# An antibody Fv modelled against the pilus assembly protein TadD

The target is the Flp pilus assembly protein TadD from Sphingomonas pseudosanguinis, possibly a single domain of the full protein. Its site is mostly helical, with adjoining loops. The binder is an antibody Fv.

Target sequence: MIRLEKDWPRMLAICTRAQEDAGIAEPGIKSVQQGAALRCQGYALIELHRYDEAEARYRAALALDPKDAKAQNELRYISEQRAKAKEGSPTS

Starting design: VH: EVQLQESGPGLVQPSQSLSITCTVSGFSIRYNFVHWVRQSPGKGLEWLGVILVEDRTNYNAAFISRLSISKDNSKSQVFFKMNSLQTNDTAIYFCVRLNLHREPVVYWGQGTLVTVSA VL: DVLMTQTPLSLPVSLGDQASISCRSSQTLLGDGIFDELEWYLQKPGQSPKLLIYKASNRASGVPDRFSGSGSGTDFTLKISRVEAADLGVYYCFQSVQSPYTFGGGTKLEIK

Computed backbone of the complex, before any changes:
């Protein structure tokens, strides 16, 4: 694993590659590795303010493991950020 | 003004079951996670388990055979049940709002002492 | 299970001293390739633990900048640059990289 500090576009690319690599693992290992890669992508997408794409990644991680506490927490965070954006948006 | 408050029996006899109710305010337990942690002189702080959305649970394997966590979203209550208590289960039991990963929002209840004594 | 080993068990200090507390894990705490999933808590007598540091080095809201966390992988340090009376109590490290989540054994910071 690579520690990437605040280079979120590069992290997203690396974690997308990690998801592709996880796709050829054995089924039990595949699910764990895919979940980790999806969470990594989701994290970077949140930092890039690409919330719809981040949500899709975390929901995919939950489909692999319904007990994924990290994925559930990030979906809650996304919901909170969307609510804050609506409160701060001027009406047209 | 997030608050969590544990309500338990105080004293339990060996082989009996423990039930603790965690009553929360200031956040929704439908979408936020409540963990259970205990603190004892012999074992220090031990994570016991968590209840997630849609009543999914993740238990510490050391306790999974005797632990049950459930909740009632409408009452803002989380229920902790542990069977077959022994004297080494004497501890302060906490419910904890613990939303890890991002910038965590962490709130601990006050804790409730449970003494297991013959 | 991830074993969390804290040293020292007891750390006597004078007010104004610098303090340093070590936490070592039996496995890497680097979660998903992003951050170390390590937290530091302070528990004062008669109180519940309170979060000081998350992701090894980030201060929680309201925590003074005299607290700093460092380290990565399996070796982590909490430093207090100038100990105040409010800092006395027991410090715990905590990992959330894999279930069961585990705490260190604690370090008691106390007056010499």
């Amino acid at each position: 694993m690579i520690r990437l500090e605040k280079d979120w576009p590069r992290m997203l690319a690396i974690c997308t590659r990690a998801q592709e690599d996880a796709g050829i693992a054995e089924p039990g290992i595949k699910s764990v590795q895919q979940g980790a890669a999806l969470r990594c992508q989701g994290y970077a997408l949140i930092e890039l303010h690409r919330y719809d794409e981040a949500e899709a990644r975390y929901r995919a991680a939950l489909a692999l493991d319904p007990k994924d506490a990290k994925a559930q927490n990030e979906l809650r965070y996304i919901s909170e950020q969307r609510a804050k954006a609506k409160e701060g948006s001027p009406t047209s | 003004e997030v608050q969590l408050q544990e309500s338990g029996p105080g004293l339990v006899q060996p082989s009996q079951s423990l039930s603790i109710t965690c009553t929360v305010s200031g956040f929704s337990i439908r979408y936020n996670f409540v963990h259970w942690v205990r603190q004892s002189p012999g074992k220090g702080l031990e994570w016991l388990g968590v209840i997630l959305v849609e009543d999914r649970t993740n238990y510490n394997a050391a306790f999974i055979s005797r632990l049950s966590i459930s909740k009632d979203n409408s009452k803002s209550q989380v229920f902790f049940k542990m069977n077959s208590l022994q004297t080494n289960d004497t501890a302060i039991y906490f419910c904890v709002r613990l939303n890890l990963h991002r910038e965590p929002v962490v709130y601990w209840g006050q804790g409730t002492l449970v003494t297991v004594s013959a | 299970d991830v074993l969390m080993t804290q040293t020292p068990l007891s750390l006597p200090v004078s007010l104004g001293d610098q303090a340093s507390i070590s936490c070592r894990s039996s496995q890497t705490l680097l979660g998903d390739g992003i951050f170390d999933e390590l937290e530091w808590y302070l528990q004062k007598p008669g109180q519940s633990p309170k979060l000081l540091i998350y992701k090894a080095s980030n201060r929680a809201s309201g925590v003074p900048d005299r607290f700093s966390g460092s380290g990565s992988g399996t070796d982590f340090t909490l430093k207090i640059s100038r100990v105040e009376a409010a800092d006395l109590g027991v410090y715990y490290c905590f990992q959330s990289v894999q279930s069961p989540y585990t705490f260190g054994g604690g370090t008691k910071l106390e007056i010499k």

All structures and binding outcomes here are predictions, with no experimental support. Binder residues carry H: for the heavy chain or L: for the light chain, and target residues have no prefix. Numbering is sequential along each chain and follows no antibody scheme.

The site comprises the N-terminal segment, the helical face from A36 to E47, and the stretch from P66 to Y77. At the start, the light chain mainly covers the first two and the heavy chain the third, with H:R102 reaching across to Y43 and E47. Each variant is made from the working design, the best so far, and compared with it.

## CDR-L1 and CDR-H2 at the basic residues

The edit G to Q at position L:31 is predicted to stabilize the complex. The glycine in CDR-L1 has no steady target contact, and the glutamine only grazes R39 and K70. Elsewhere, the backbone of L:S96 gains a hydrogen bond to K70, while L:K55 loses one to Y43. So light a touch explains little, and the benefit may come from a shift in how the light chain sits. The edit is carried forward.

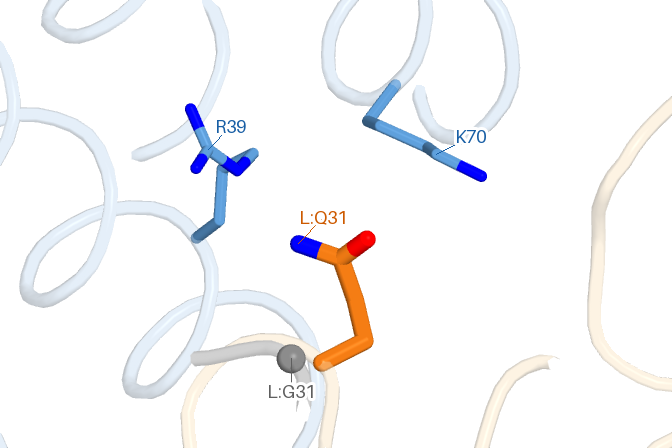
G to Q at position L:31 near R39 and K70, with the old side chain in gray, the new one in orange and target residues in blue. Throughout, dashed lines are the polar contacts of just the one model drawn; the text counts only contacts that most of the models share.

A variant combining N to D at position H:58 with F to D at position L:35 wins on predicted affinity. In CDR-H2, H:D58 rests against K67, where the asparagine had no steady partner. In CDR-L1, L:35 trades ring contact with Y43 for a salt bridge to K6, and L:G33 gains a backbone-to-backbone hydrogen bond with L4. Both new acids lie beside lysines, which suggests charge complementarity, although this variant cannot divide the credit. Both enter the working design.

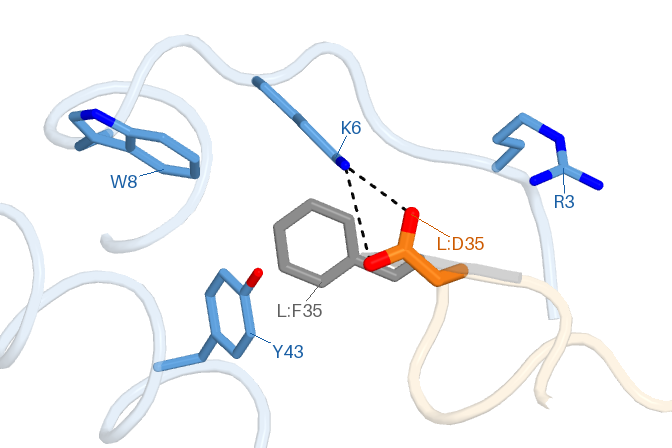
F to D at position L:35, shown with R3, K6, W8 and Y43.

## CDR-H1 and CDR-H2 along A69 and Q72

Introducing F to L at position H:33 raises the computed affinity. The phenylalanine in CDR-H1 lies against Q72 and N73, whereas the leucine settles against A69, and neighbouring H:N32 gains a hydrogen bond to R76. A smaller, flexible hydrophobic side chain plausibly fits the alanine's methyl group better and lets the loop approach the helix. The leucine is retained.

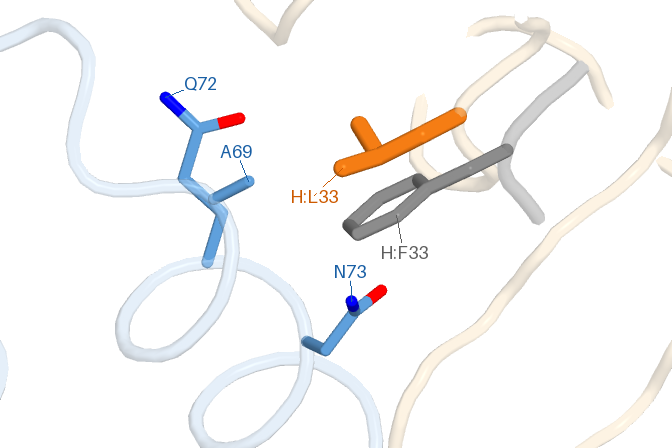
F to L at position H:33, beside A69, Q72 and N73.

In the model, V to M at position H:53 is a neutral change for binding. Both residues touch Q72 and hydrogen-bond to it through the backbone, so the longer side chain appears to add nothing. The bond from H:N32 to R76 disappears without evident net cost. The working design keeps valine.

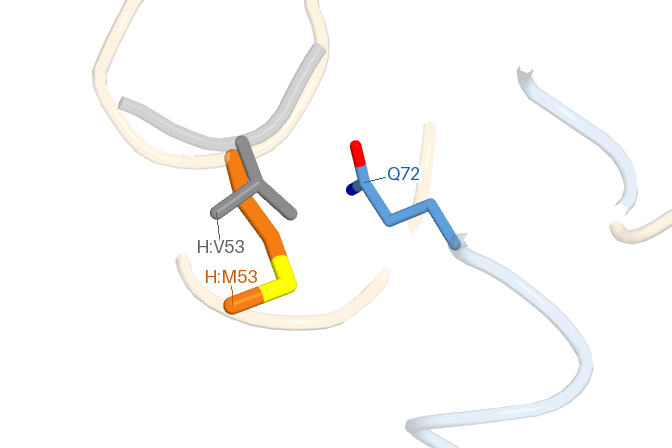
V to M at position H:53, next to Q72.

## CDR-L3 at K70

With S to Y at position L:96, the Fv is expected to be a much weaker binder. Serine hydrogen-bonds to K70, and tyrosine still does so through its backbone, but the ring finds no partner. H:N32 gains contact with R76, while the salt bridge from L:D35 to K6 is lost. The added bulk may displace the light chain enough to break that pair. Serine stays.

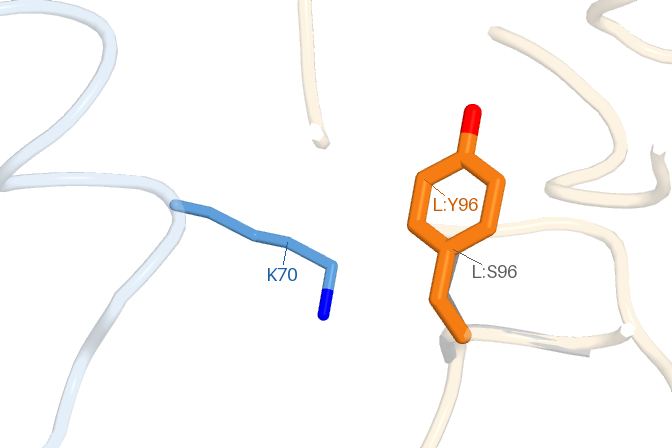
S to Y at position L:96, shown with K70.

## The CDR-H1 and CDR-L1 loops

Predicted binding is impaired by L to I at position H:33. Leucine sits against A69, but isoleucine only brushes A69 and N73, and H:N32 loses its hydrogen bond to R76. The two side chains are isomers, so shape is the likely cause: branching close to the backbone seems to fit less well. Leucine remains.

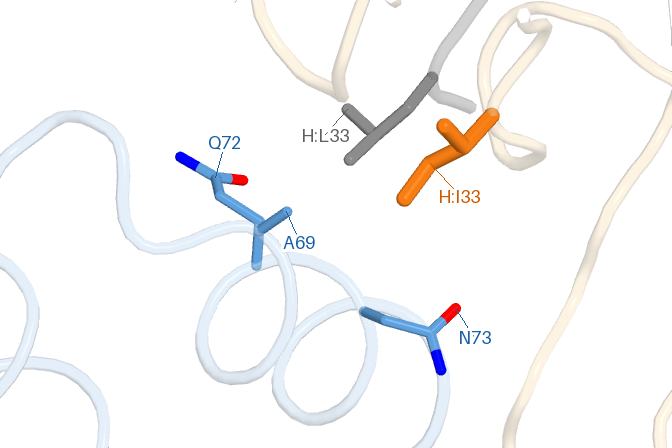
L to I at position H:33, with A69, Q72 and N73.

Together, N to Y at position H:32 and I to L at position L:34 are predicted to destabilize the complex. H:Y32 keeps the hydrogen bond to R76, leans against that arginine and adds a bond to E80. L:L34 preserves the contacts with M11, C40 and Y43 and adds a backbone hydrogen bond to R3. L:K55 regains its bond to Y43, while H:N99 loses touch with R76. These mostly favorable contacts do not explain the result, and neither edit is adopted.

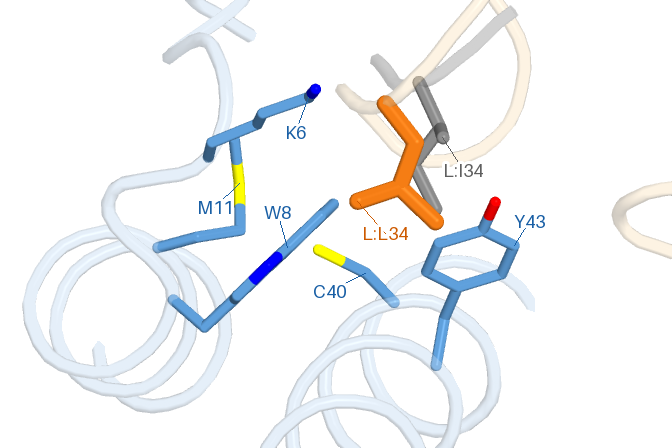
I to L at position L:34, shown with K6, W8, M11, C40 and Y43.

The variant with Q to Y at position L:31 and D to I at position L:32 loses on computed affinity. L:Y31 maintains the contact that glutamine now makes with K70 and adds a hydrogen bond to R39. L:I32 lies against R39, C40 and Y43, but gives up the aspartate's contact with A36 and its salt bridge to R39. The L:E37 bridge to K70 also goes, as do the contacts of L:I34 with C40 and H:N99 with R76. Removing an acid from this basic surface is a plausible cause, though the edits are not separated. Both are discarded.

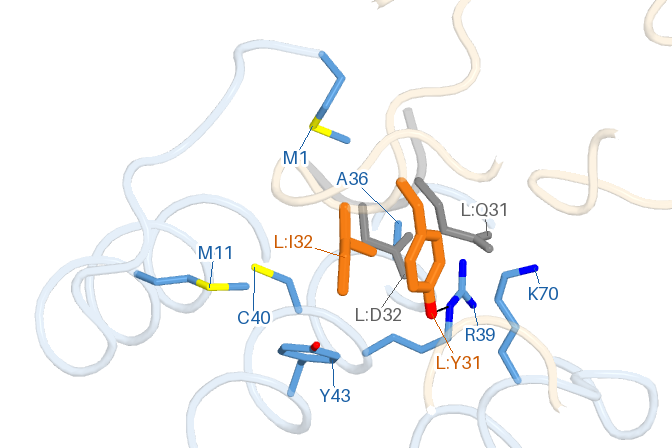
D to I at position L:32 and Q to Y at position L:31, with target residues including A36, R39, C40, Y43 and K70.

## CDR-H2 at K67, A69 and Q72

Introducing Y at position H:52 in place of L sharply lowers the predicted affinity. Leucine nestles among K67, A69 and Q72. The tyrosine variant cannot be placed reliably on the target, so its contacts are unknown. The ring may be too large for this space, but that remains conjecture. Leucine is kept.

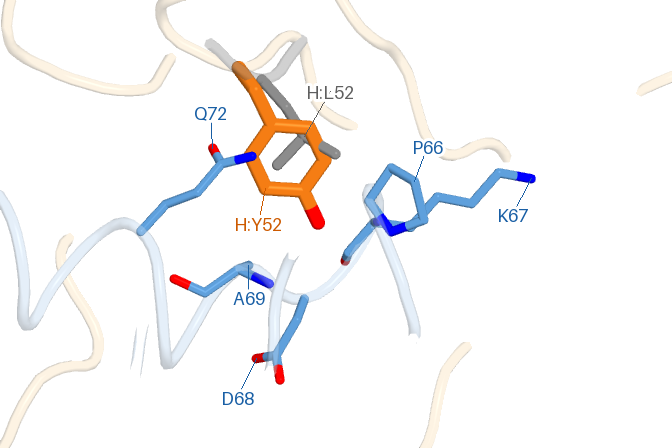
L to Y at position H:52, with the variant laid onto the earlier design's pose near K67, A69 and Q72.

## CDR-L1 at the N-terminal segment

D to H at position L:35 is a major setback for modelled binding. Histidine abandons the salt bridge to K6 and lies against Y43. The L:E37 bridge to K70 and the H:N99 contact with R76 are also lost. A largely neutral ring apparently cannot replace the negative charge, and aspartate stays.

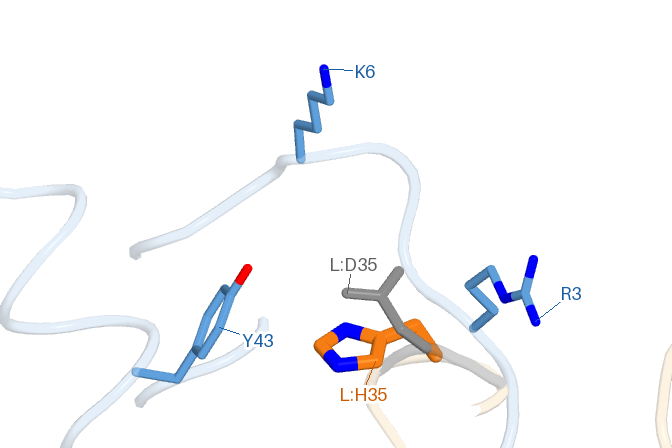
D to H at position L:35, shown with R3, K6 and Y43.

Reverting D to F at position L:35 also gives a far weaker binder in the prediction. The ring touches M11 and Y43, again at the expense of the K6 salt bridge. L:L30 loses contact with R3, L:D32 fits less closely against R39, and H:N32 replaces H:N99 against R76. This single reversion supports a contribution from L:D35 to the earlier paired gain, probably by anchoring the N-terminal segment. The working design is unchanged.

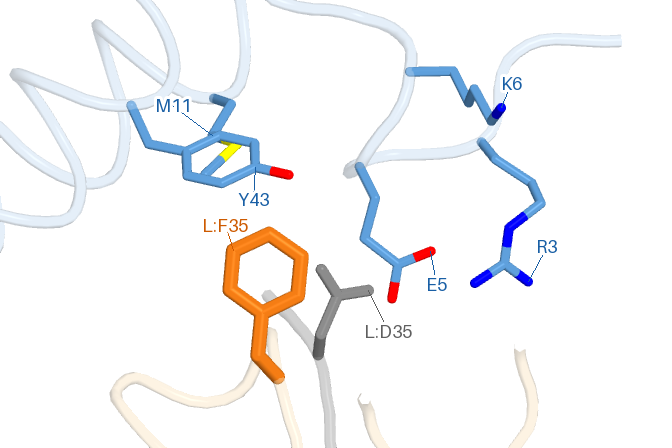
D to F at position L:35, among R3, E5, K6, M11 and Y43.

## The heavy-chain loops from Q72 to E80

With N to Q at position H:32 and L to S at position H:52, computed binding is impaired. H:Q32 hydrogen-bonds to E80 instead of R76. H:S52 bonds to Q72 but loses the leucine's fit against K67, A69 and Q72. H:R56 shifts from P66 to Q72, H:V53 loses its close fit with Q72, and H:N99 leaves R76. Serine may be too small to seat CDR-H2, although the glutamine could also contribute. Neither edit is kept.

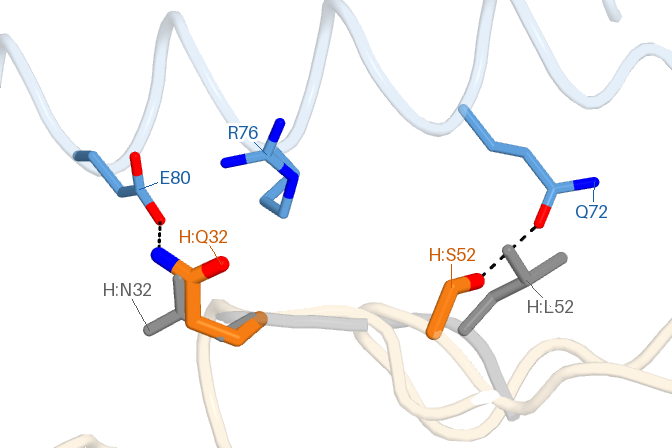
L to S at position H:52 and N to Q at position H:32, with the old binder laid onto the new pose beside Q72, R76 and E80.

## CDR-H3 between the helices

The edit H to W at position H:101 leaves the predicted stability of the complex about the same. Histidine hydrogen-bonds to E74 and touches Y77. Tryptophan instead spreads across R39, Y43, Y58, K70 and E74, and the L:E37 salt bridge to K70 is lost. The broader contact may merely offset the lost polar interactions. Histidine stays for this step.

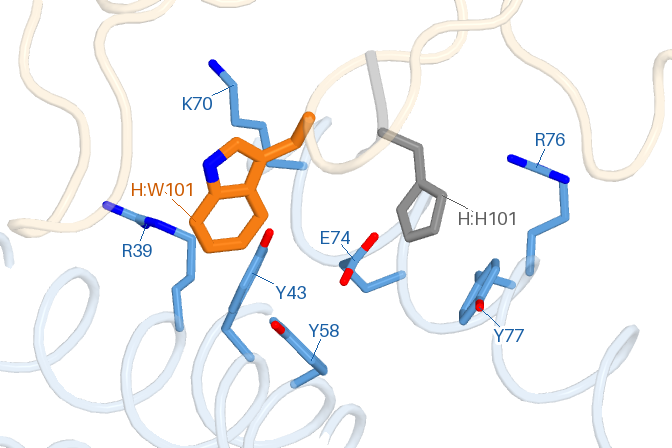
H to W at position H:101, with target residues including R39, Y43, Y58, K70 and E74.

The variant with H to Y at position H:101 comes out ahead on predicted affinity. Tyrosine likewise gives up the hydrogen bond to E74 and the contact with Y77, lying against R39, Y43, K70 and E74. The L:E37 bridge again disappears, but now L:K55 bonds to Y43 and the backbone of L:V97 bonds to K70. Tyrosine may fill the space while letting the light chain sit closer than tryptophan does. It joins the working design.

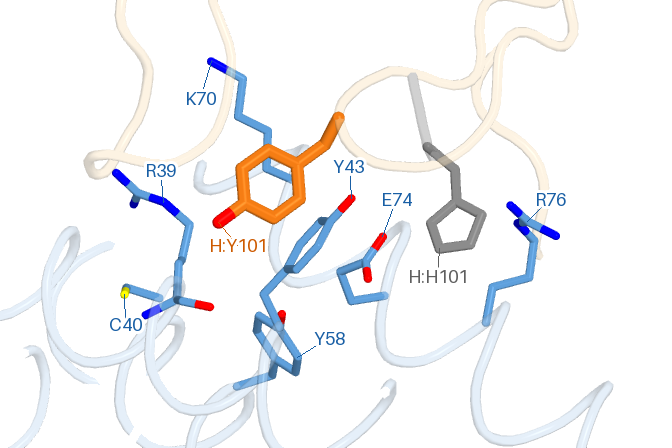
H to Y at position H:101, with target residues including R39, Y43, K70 and E74.

Introducing V to I at position H:53 together with N to D at position H:99 keeps the computed affinity roughly level. H:I53 reproduces the valine's interactions with Q72. H:D99 turns a simple contact with R76 into a salt bridge and hydrogen-bonds to N73, which H:L33 now also touches. However, the backbone bonds from H:L100 to N73 and L:V97 to K70 are lost, along with the H:Y101 contact with R39. Gains and losses seem to cancel, and neither edit is carried forward.

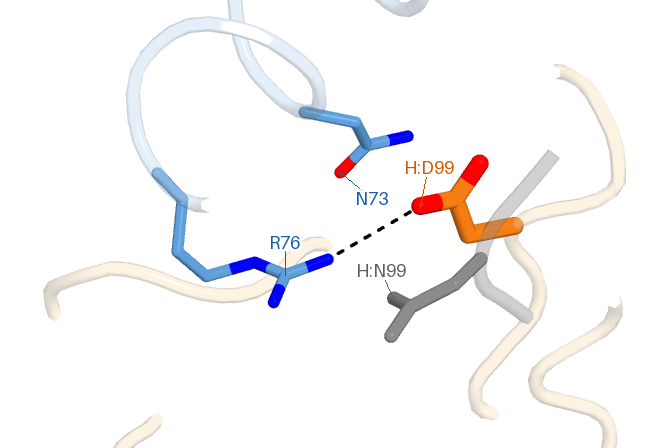
N to D at position H:99, beside N73 and R76.

## The final design

The best design overall carries L:Q31, L:D35, H:L33, H:D58 and H:Y101. It is predicted to bind far better than the starting design, with a confidently modelled interface.

Final design: VH: EVQLQESGPGLVQPSQSLSITCTVSGFSIRYNLVHWVRQSPGKGLEWLGVILVEDRTDYNAAFISRLSISKDNSKSQVFFKMNSLQTNDTAIYFCVRLNLYREPVVYWGQGTLVTVSA VL: DVLMTQTPLSLPVSLGDQASISCRSSQTLLQDGIDDELEWYLQKPGQSPKLLIYKASNRASGVPDRFSGSGSGTDFTLKISRVEAADLGVYYCFQSVQSPYTFGGGTKLEIK

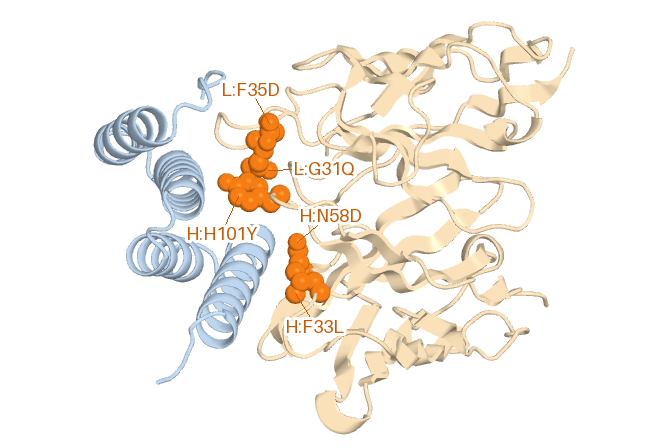
The final complex, with the target in pale blue, the binder in pale orange and side chains that differ from the start as orange spheres.

## What the target favors

The predictions favor an acidic CDR-L1 against the target's basic residues. L:D35 pairs with K6, L:D32 with R39 and L:D36 with R3, with single edits supporting only the first. L:I34 covers M11 and Y43. Around K70, the models favor glutamine over glycine at L:31, and serine over tyrosine at L:96.

On the heavy chain, they favor leucine at H:33 and H:52 around A69, and tyrosine at H:101 between the helices. H:53 tolerates different hydrophobic side chains, consistent with its bond to Q72 coming from the backbone. H:D58 beside K67 is never tested alone, and H:R102, which bridges to E47 and E74, is never varied.

The predictions argue against rings at L:35, L:96, H:33 and H:52, and against isoleucine at H:33. Extra contacts alone are a poor guide, since a new ring or salt bridge can cost interactions elsewhere in the interface.